Client: The target is an HPr domain-containing protein from Clostridia, possibly one domain of it: MTVRKVQFESMDEVNRFLDVTEHFPFAVDLKRGSRTVNGKSILGVASIGLGREMDFCAHVPELAPEITSSLGFCMR

The starting antibody Fv, numbered sequentially along each chain, is: VH: QVQLVESGGGVVQPGRSLRLSCAASGFTFSKSRMHWVRQAPGKGLEWVAVILYDGSLKYYADSVKGRFTISRDNSKNTLYLQMNSLRAEDTAVYYCARDRRPREYRTWKMDIWGQGTMVTVSS VL: DIQMTQSPSTLSASVGDRVTITCRASQSIDSSLAWYQQKPGKAPKLLIYKASILDSGVPLRFSGSGSGTEFTLTISSLQPDDFATYYCQQSYSGFTFGQGTKVEIK

Computed backbone of the complex, before any changes:
């Protein structure tokens, strides 16, 4: 499990995030407090909210550098 | 017409290597995720591996991890599976399959399959 | 890994029957489920993806439903062409297939 902090400032950033995560062959969750949503679902990601830091949880031991770079815009 | 054609199957002894190819035509190969899926005689489907459109990420079933390598050459519209350290349980028909994202949905569908190539691993 | 269990393993039905095949996931897979049809000696054919979306050219008698851990494939009026083995596949994490359901026409 790889965990990083992410935050979205707009729906454009949510869509950019989904453009990356939809390609993943492994599961991705977004967690804020007790809420957990599917990190590949536009409804899930949109429902968790903008402007708040949350946990990005990838179900792999580590993220490839290319993935980390592609998500740099929302990493905190 | 959209088509996938596997080749490179055959009979090999345990511990040997074999390389499969999958030739693609009729679609934009470089925009598709590609898979290998196998089926042992008389058995169900078993997913083997996936490679992203640009080759940046590869993911394998545990049963083949460390022994098989998926790769692609987008300039030749060809998918490959390098199979090393072959075992009897690797005996199967190997299919390649195209996985694409429809314009309407943020989801994937594995909609085009080849007819398969047979790999037999026996003494 | 996510295990997919289909039931029944084999079913016999008559032309015109409503047939239901179920698929259970060992953990929630949201709606990341596909259904395939395979006839002997042929490659699998996609029927349904995202649990309920019919692929182009698939007859309307096929439908899919479910989310989370339980999913169904329904054939509303079985036809002679529907004799085949059916597989579910999850794509939430990895790409695991169920063991298959063979549909035999009485």
């Amino acid at each position: 499990m790889t965990v990083r902090k992410v935050q979205f400032e707009s729906m454009d950033e949510v869509n950019r995030f989904l453009d990356v995560t939809e390609h993943f062959p492994f599961a991705v969750d977004l967690k804020r407090g007790s809420r957990t949503v599917n990190g590949k679902s536009i409804l899930g990601v949109a429902s968790i909210g903008l402007g708040r830091e949350m946990d990005f949880c990838a179900h792999v031991p580590e993220l490839a550098p290319e993935i980390t770079s592609s998500l740099g815009f929302c990493m905190r | 017409q959209v088509q996938l054609v596997e080749s490179g199957g055959g009979v090999v002894q345990p511990g040997r290597s074999l390389r499969l190819s999958c030739a693609a035509s009729g679609f934009t190969f470089s925009k598709s995720r590609m898979h290998w899926v196998r089926q042992a005689p008389g058995k169900g489907l078993e997913w083997v591996a996936v490679i992203l459109y640009d080759g940046s990420l590869k993911y394998y079933a545990d049963s083949v991890k460390g022994r098989f390598t998926i790769s692609r050459d987008n300039s030749k519209n060809t998918l490959y599976l390098q199979m090393n350290s072959l075992r009897a349980e690797d005996t199967a028909v190997y299919y390649c399959a195209r996985d694409r994202r429809p314009r309407e949905y943020r989801t994937w569908k594995m909609d085009i399959w080849g007819q398969g190539t047979m790999v037999t691993v026996s003494s | 890994d996510i295990q997919m269990t289909q039931s029944p393993s084999t079913l016999s039905a008559s032309v015109g029957d409503r047939v239901t095949i179920t698929c259970r996931a060992s953990q929630s897979i949201d709606s990341s489920l596909a259904w395939y049809q395979q006839k002997p000696g042929k490659a699998p054919k996609l029927l349904i993806y995202k649990a309920s979306i019919l692929d182009s050219g698939v007859p309307l008698r096929f439908s899919g439903s479910g989310s989370g851990t339980e999913f169904t494939l329904t054939i509303s009026s079985l036809q002679p062409d529907d004799f085949a083995t059916y597989y579910c596949q999850q794509s939430y994490s990895g790409f695991t297939f169920g063991q298959g359901t063979k549909v035999e026409i009485k």

Consultant: Every structure and outcome here comes from computational prediction, and none is confirmed by experiment.

Client: Take H:Arg101Phe, with H: and L: marking the antibody's heavy and light chains and target residues left unprefixed. This CDR-H3 arginine forms a salt bridge with Glu22. Is the mutant worth pursuing for binding?

Consultant: No, it is predicted to bind far worse, and no reliable pose emerges. A neutral ring cannot pair with a carboxylate, which likely explains the loss.

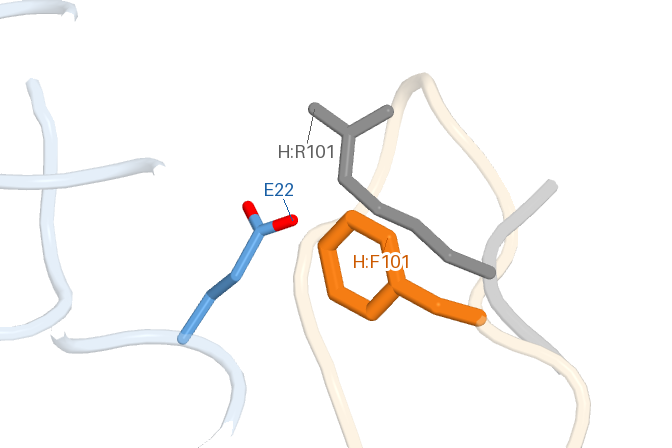
H:Arg101Phe beside Glu22, with the old side chain gray, the new one orange and target residues blue. Here and below, any dashes link polar atoms that lie close in one sampled model; only those that persist from model to model count as bonds in the text.

Client: In H:Ser56Arg/H:Trp108His/L:Gly94Phe, the CDR-H2 serine has no regular partner, the CDR-H3 tryptophan touches His23 and hydrogen-bonds to Glu22's backbone, and the CDR-L3 glycine bonds backbone to backbone with Pro25. Does this strengthen or weaken the modelled complex?

Consultant: It strengthens it, and becomes the current lead. Both backbone bonds survive, H:Arg56 reaches Glu66, and L:Phe94 lies against Pro25 and Phe26. H:Tyr53 also gains a hydrogen bond to His23. Covering more nonpolar surface plausibly helps, but no edit can be credited individually.

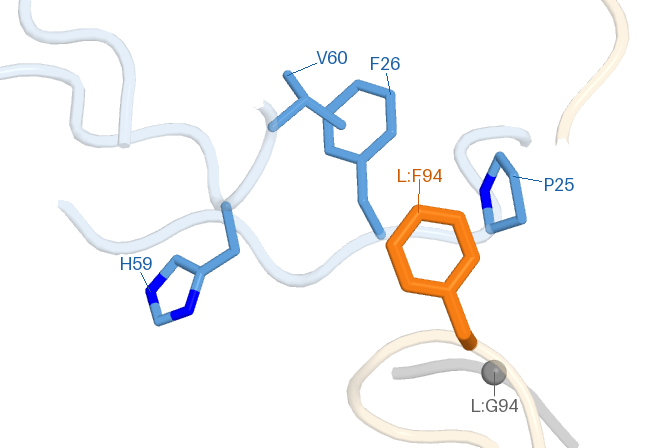
L:Gly94Phe with Pro25, Phe26, His59 and Val60.

Client: H:Leu52Ser/H:Tyr59Arg/L:Ser93Tyr changes two CDR-H2 residues, the leucine on Pro25 and the tyrosine on Pro25 and Phe26, plus the CDR-L3 serine on Ala27. Does it lose predicted affinity?

Consultant: Yes, a great deal, and its placement becomes uncertain. Polar replacements may suit that nonpolar patch badly, or the new tyrosine may crowd Ala27.

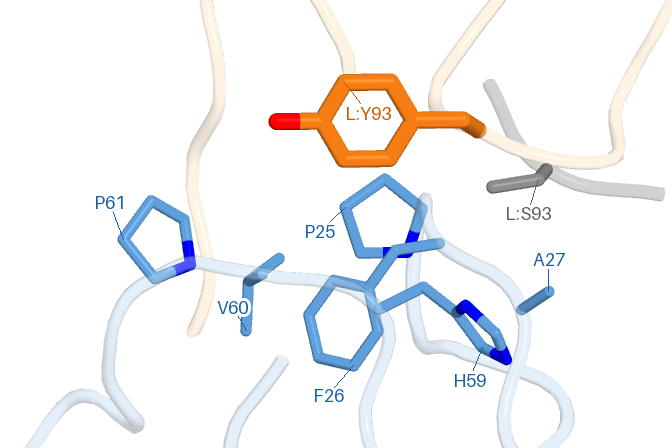
L:Ser93Tyr near Pro25, Phe26 and Ala27.

Client: H:Arg33 in CDR-H1 hydrogen-bonds to the backbone of His23. What is the expected outcome of H:Arg33Met?

Consultant: Probably much diminished binding. Methionine only grazes His23. It has length but no hydrogen-bond donor, which suggests that arginine's polar tip is what matters.

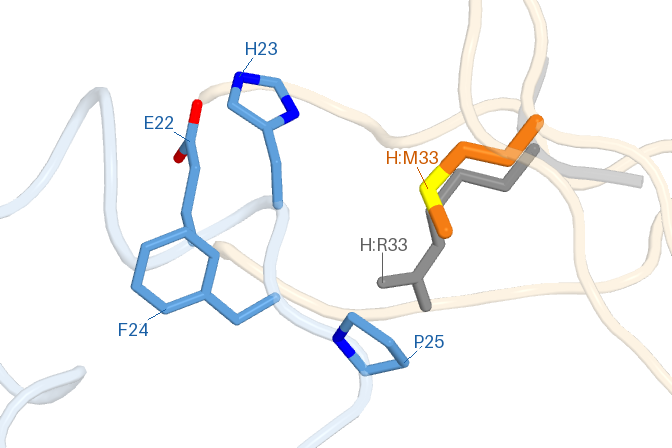
H:Arg33Met beside Glu22, His23, Phe24 and Pro25.

Client: H:Tyr53 in CDR-H2 leans on and hydrogen-bonds to His23, while H:Arg106 in CDR-H3 touches Leu18 and forms salt bridges with Asp19 and Glu22. Determine whether predicted binding rises after H:Tyr53Arg/H:Arg106Ile.

Consultant: No, it falls sharply. H:Arg53 keeps both kinds of contact with His23, but H:Ile106 merely brushes Glu22, Lys40 and Ile42. The lost salt bridges are the likelier cause, though neither edit is isolated.

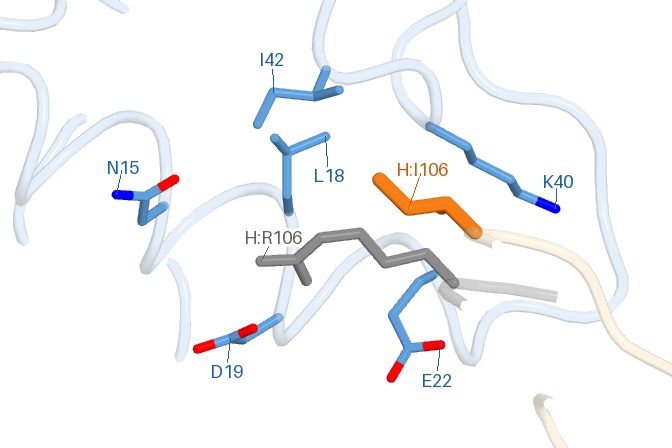
H:Arg106Ile near Leu18, Asp19, Glu22, Lys40 and Ile42.

Client: H:Tyr59Lys/H:Arg106Pro/L:Phe94Tyr alters two rings covering Pro25 and Phe26, and the arginine paired with Asp19 and Glu22. Is it worth pursuing?

Consultant: No, binding is predicted to be far worse, with no dependable docking. Proline removes the charge and may distort CDR-H3, while lysine gives up a flat surface, so several causes are plausible.

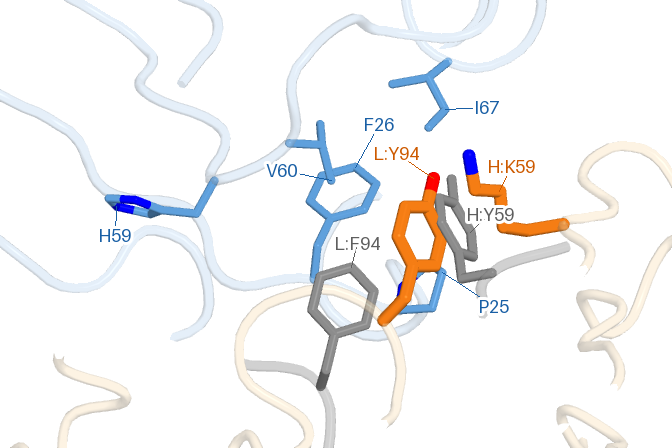
L:Phe94Tyr and H:Tyr59Lys around Pro25, Phe26, Val60 and Ile67.

Client: L:Ser93Thr/L:Phe94Asn/L:Phe95Tyr rewrites a CDR-L3 stretch where the serine meets Ala27, L:Phe94 covers Pro25 and Phe26, and L:Phe95 meets Pro25. Does that strengthen or weaken the predicted complex?

Consultant: It weakens it greatly. None of the new residues holds a consistent contact, and even the backbone bond to Pro25 goes. I suspect the exchange of a large ring for a small, polar asparagine, but the edits are confounded.

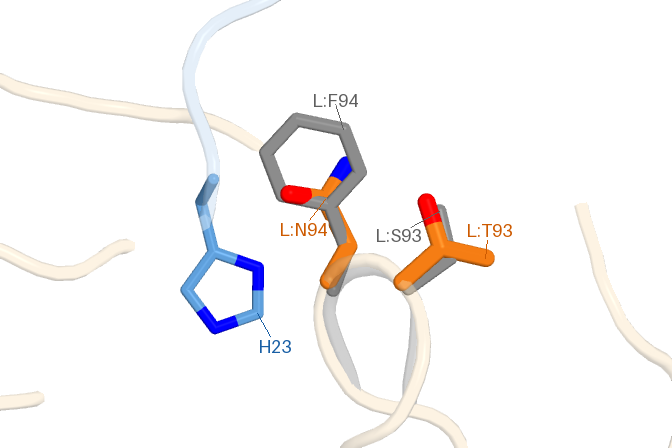
L:Phe94Asn and L:Ser93Thr with His23, the old binder overlaid on the new pose.

Client: H:Arg101Lys/L:Phe94Trp changes the arginine paired with Glu22 and the ring on Pro25 and Phe26. Does it lose modelled affinity?

Consultant: Yes, heavily, and no trustworthy pose remains. Both swaps look conservative, yet lysine lacks arginine's broad hydrogen-bonding head and tryptophan needs more room. Either could be responsible.

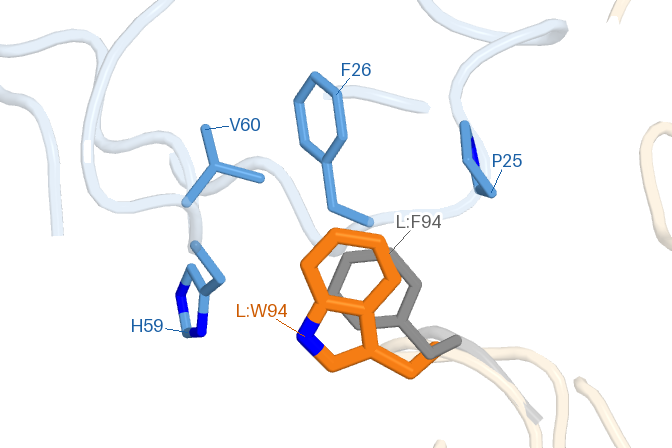
L:Phe94Trp overlaid on the earlier design's pose, near Pro25, Phe26, His59 and Val60.

Client: H:Leu52 rests on Pro25, and L:Tyr92 in CDR-L3 touches Ala27 and hydrogen-bonds to Asp29. What do you expect from H:Leu52Asp/L:Tyr92Trp?

Consultant: Probably far weaker binding. H:Asp52 finds no lasting partner, and L:Trp92 touches Ala27 and Asn38 but drops the Asp29 bond. A new bond from H:His108 to His23 apparently cannot offset losing both a nonpolar contact and the tyrosine hydroxyl.

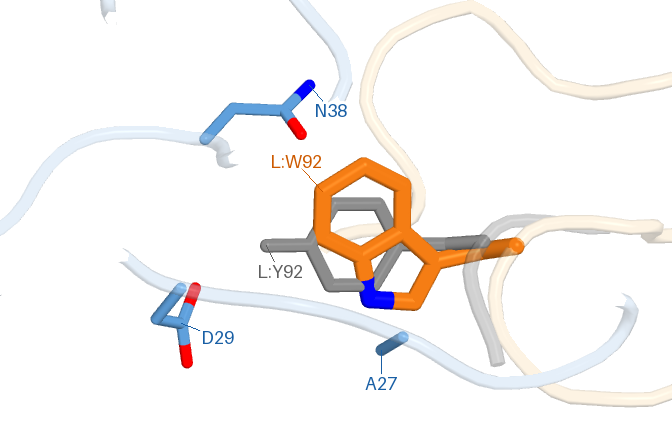
L:Tyr92Trp with Ala27, Asp29 and Asn38.

Client: H:Tyr59Asn changes only the CDR-H2 tyrosine lying over Pro25 and Phe26. Does predicted binding rise?

Consultant: No, it drops steeply, and the binder has no convincing position. This edit stands alone, so the tyrosine itself appears important, probably because asparagine is too short and polar to cover that patch.

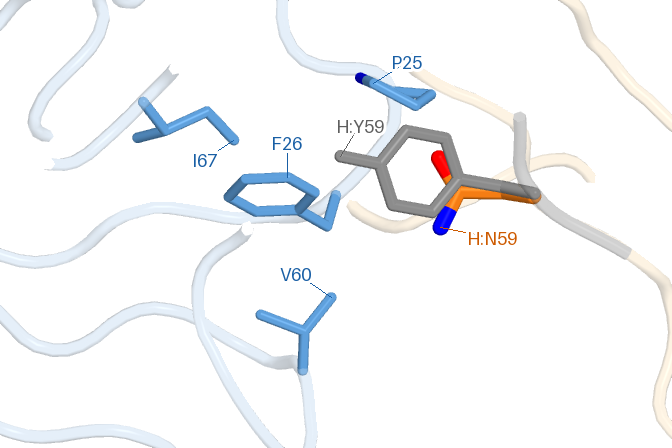
H:Tyr59Asn overlaid on the earlier design's pose, near Pro25, Phe26, Val60 and Ile67.

Client: H:Tyr53Arg/H:Leu57Pro/H:Arg106Ser replaces the tyrosine on His23, a CDR-H2 leucine on Ile67, and the arginine bridging Asp19 and Glu22. Is this one worth pursuing?

Consultant: No, the prediction is for far worse binding, without a credible pose. Serine cannot replace those salt bridges, and proline may bend CDR-H2, though their shares are unknown.

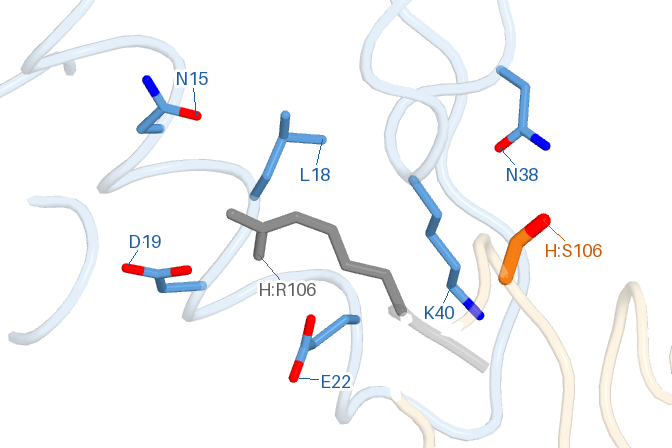
H:Arg106Ser overlaid on the earlier design's pose, near Asn15, Leu18, Asp19 and Glu22.

Client: H:Tyr59Phe/L:Phe94Tyr removes a hydroxyl from one ring on Pro25 and Phe26 and adds one to the other. Is the modelled complex stronger or weaker?

Consultant: Much weaker. H:Phe59 keeps both contacts and adds Ile67, while L:Tyr94 stays on Pro25 but trades Phe26 for Val60. Elsewhere, H:Arg33 loses its backbone bond to His23, and H:Arg106 leaves Leu18 for Lys40. Perhaps small changes at these rings disturb the wider fit, so being aromatic may not suffice.

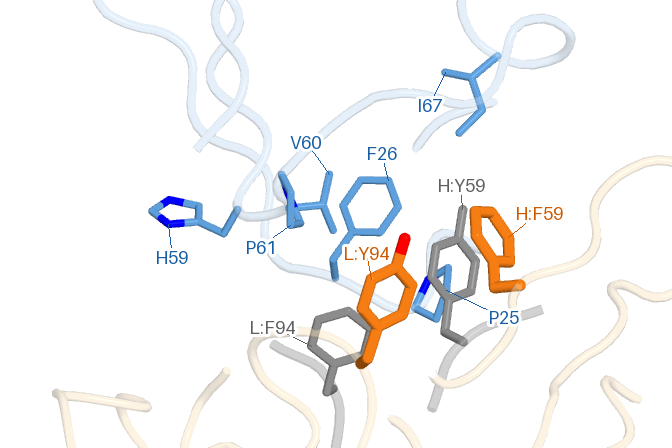
L:Phe94Tyr and H:Tyr59Phe around Pro25, Phe26, Val60 and Ile67.

Client: L:Asp30 in CDR-L1 hydrogen-bonds to Asn38. Does L:Asp30Glu lose affinity?

Consultant: No, predicted affinity is roughly preserved, and the current lead stays. The longer acid keeps the bond and rests against Asn38, while contacts from H:Leu52 to Pro25, L:Tyr92 to Asp29 and L:Ser93 to Ala27 lapse. This position seems to accept either length.

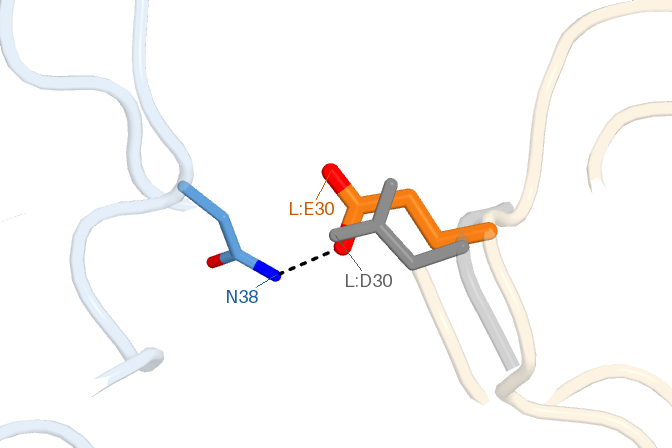
L:Asp30Glu beside Asn38.

Client: L:Phe95 in CDR-L3 sits against Pro25. What is the expected outcome of L:Phe95Tyr by itself?

Consultant: Probably improved binding, making it the current lead. The ring still meets Pro25 and the hydroxyl shows no new target partner, so the contacts don't explain the gain. It does suggest that the earlier loss with L:Ser93Thr/L:Phe94Asn/L:Phe95Tyr involves the other edits.

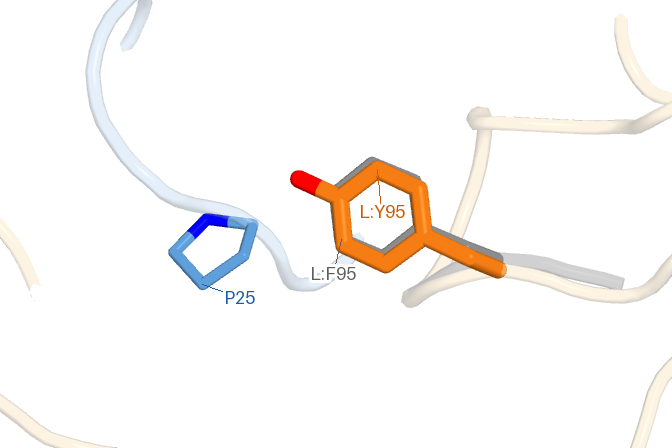
L:Phe95Tyr beside Pro25.

Client: H:Tyr59His/H:Arg101Tyr/H:Arg106Phe replaces the tyrosine on Pro25 and Phe26 and both CDR-H3 arginines facing the acidic Asp19 and Glu22 patch. Determine whether predicted binding rises.

Consultant: No, it falls a long way, and the binder shifts. H:His59 disengages, H:Tyr101 touches Glu22, and H:Phe106 meets Lys40 and Ser41. H:Arg103 picks up a salt bridge to Glu22, but the bonds from H:His108 and L:Asp30 disappear. Neutral rings seem poor partners for these acids, although the histidine may contribute too.

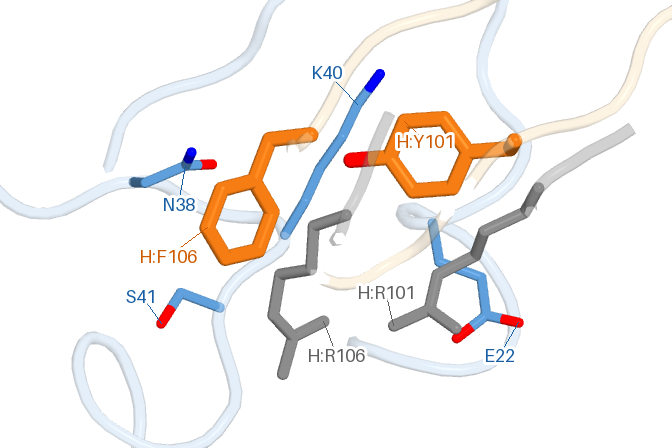
H:Arg106Phe and H:Arg101Tyr near Glu22, Lys40 and Ser41, the old binder overlaid on the new pose.

Client: H:Arg33Asp reverses the charge of the CDR-H1 residue bonded to His23's backbone. Is it worth pursuing?

Consultant: No, it is expected to bind far worse. Aspartate does touch and hydrogen-bond to His23, but the backbone bond is gone, as is the bond from H:Tyr53. Like methionine, it cannot donate to a backbone carbonyl, which may explain both results.

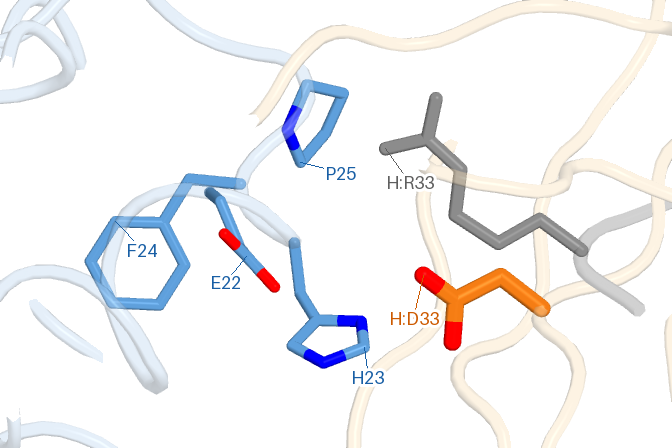
H:Arg33Asp beside Glu22, His23, Phe24 and Pro25.

Client: H:Arg101Ser/L:Tyr95Trp changes a salt-bridge partner of Glu22 and a ring on Pro25. Does it strengthen or weaken the computed complex?

Consultant: It weakens it severely. H:Ser101 hydrogen-bonds to Glu22 and L:Trp95 still meets Pro25, but H:Val50 and H:Leu52 lose that proline, and H:His108 loses its backbone bond. A neutral bond may be a poor substitute for the salt bridge, and the larger ring may displace its neighbors.

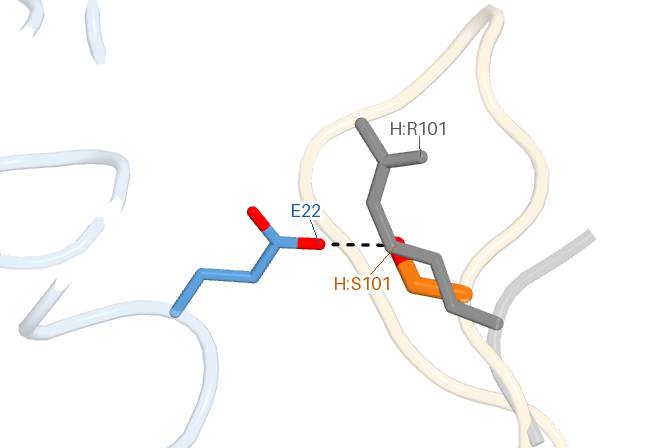
H:Arg101Ser beside Glu22.

Client: In H:Gly55Pro/L:Ser93Asp, the CDR-H2 glycine has no regular target contact, and the CDR-L3 serine touches Ala27 and bonds to its backbone. Is predicted affinity lost?

Consultant: No, it gains, and this mutant becomes the current lead. L:Asp93 keeps both Ala27 interactions, and H:Pro55 stays off the target. H:His108 gains a bond to His23, although H:Leu57 leaves Ile67 and H:Asp54 comes near the like-charged Glu66. Proline might stiffen the loop usefully, but neither edit is isolated and the contacts give no clear explanation.

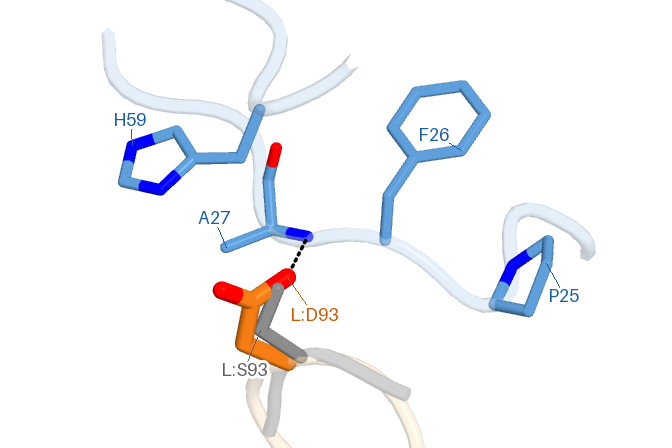
L:Ser93Asp with Pro25, Phe26, Ala27 and His59.

Client: Which design is best overall?

Consultant: That one, carrying H:Gly55Pro/H:Ser56Arg/H:Trp108His/L:Ser93Asp/L:Gly94Phe/L:Phe95Tyr. It has a confidently modelled interface and is predicted to bind far better than the start: VH: QVQLVESGGGVVQPGRSLRLSCAASGFTFSKSRMHWVRQAPGKGLEWVAVILYDPRLKYYADSVKGRFTISRDNSKNTLYLQMNSLRAEDTAVYYCARDRRPREYRTHKMDIWGQGTMVTVSS VL: DIQMTQSPSTLSASVGDRVTITCRASQSIDSSLAWYQQKPGKAPKLLIYKASILDSGVPLRFSGSGSGTEFTLTISSLQPDDFATYYCQQSYDFYTFGQGTKVEIK

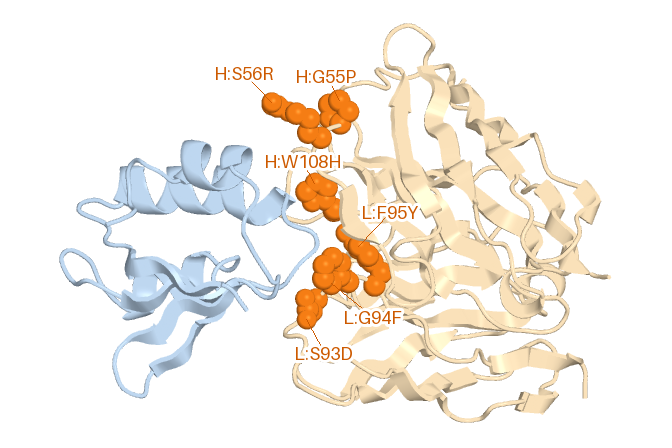
The whole final complex, with the target pale blue, the binder pale orange and side chains that differ from the start as orange spheres.

Client: What does this target want from a binder?

Consultant: The predictions favor arginines facing its acidic helix: H:Arg101 for Glu22, and H:Arg106 for Asp19 and Glu22. They also favor hydrogen-bond donors around Glu22 and His23, supplied by H:Arg33, H:Tyr53 and H:His108. The evidence is most direct for H:Arg33 and H:Arg101, since H:Arg106 changes only alongside other edits.

The Pro25 and Phe26 loop appears to want closely fitted nonpolar and aromatic side chains: H:Val50, H:Leu52, H:Tyr59, L:Phe94 and L:Tyr95, with a backbone bond from L:Phe94. Around it, the best design places L:Asp93 at Ala27, L:Tyr92 at Asp29 and H:Arg56 in a salt bridge with Glu66. Either acid serves at L:30, facing Asn38.

The predictions argue against replacing the arginines at H:33, H:101 and H:106, or putting small polar or charged residues against Pro25. Even similar rings deserve caution: phenylalanine to tyrosine is favored at L:95, yet every mutant altering H:Tyr59 or L:Phe94 is predicted to bind far worse.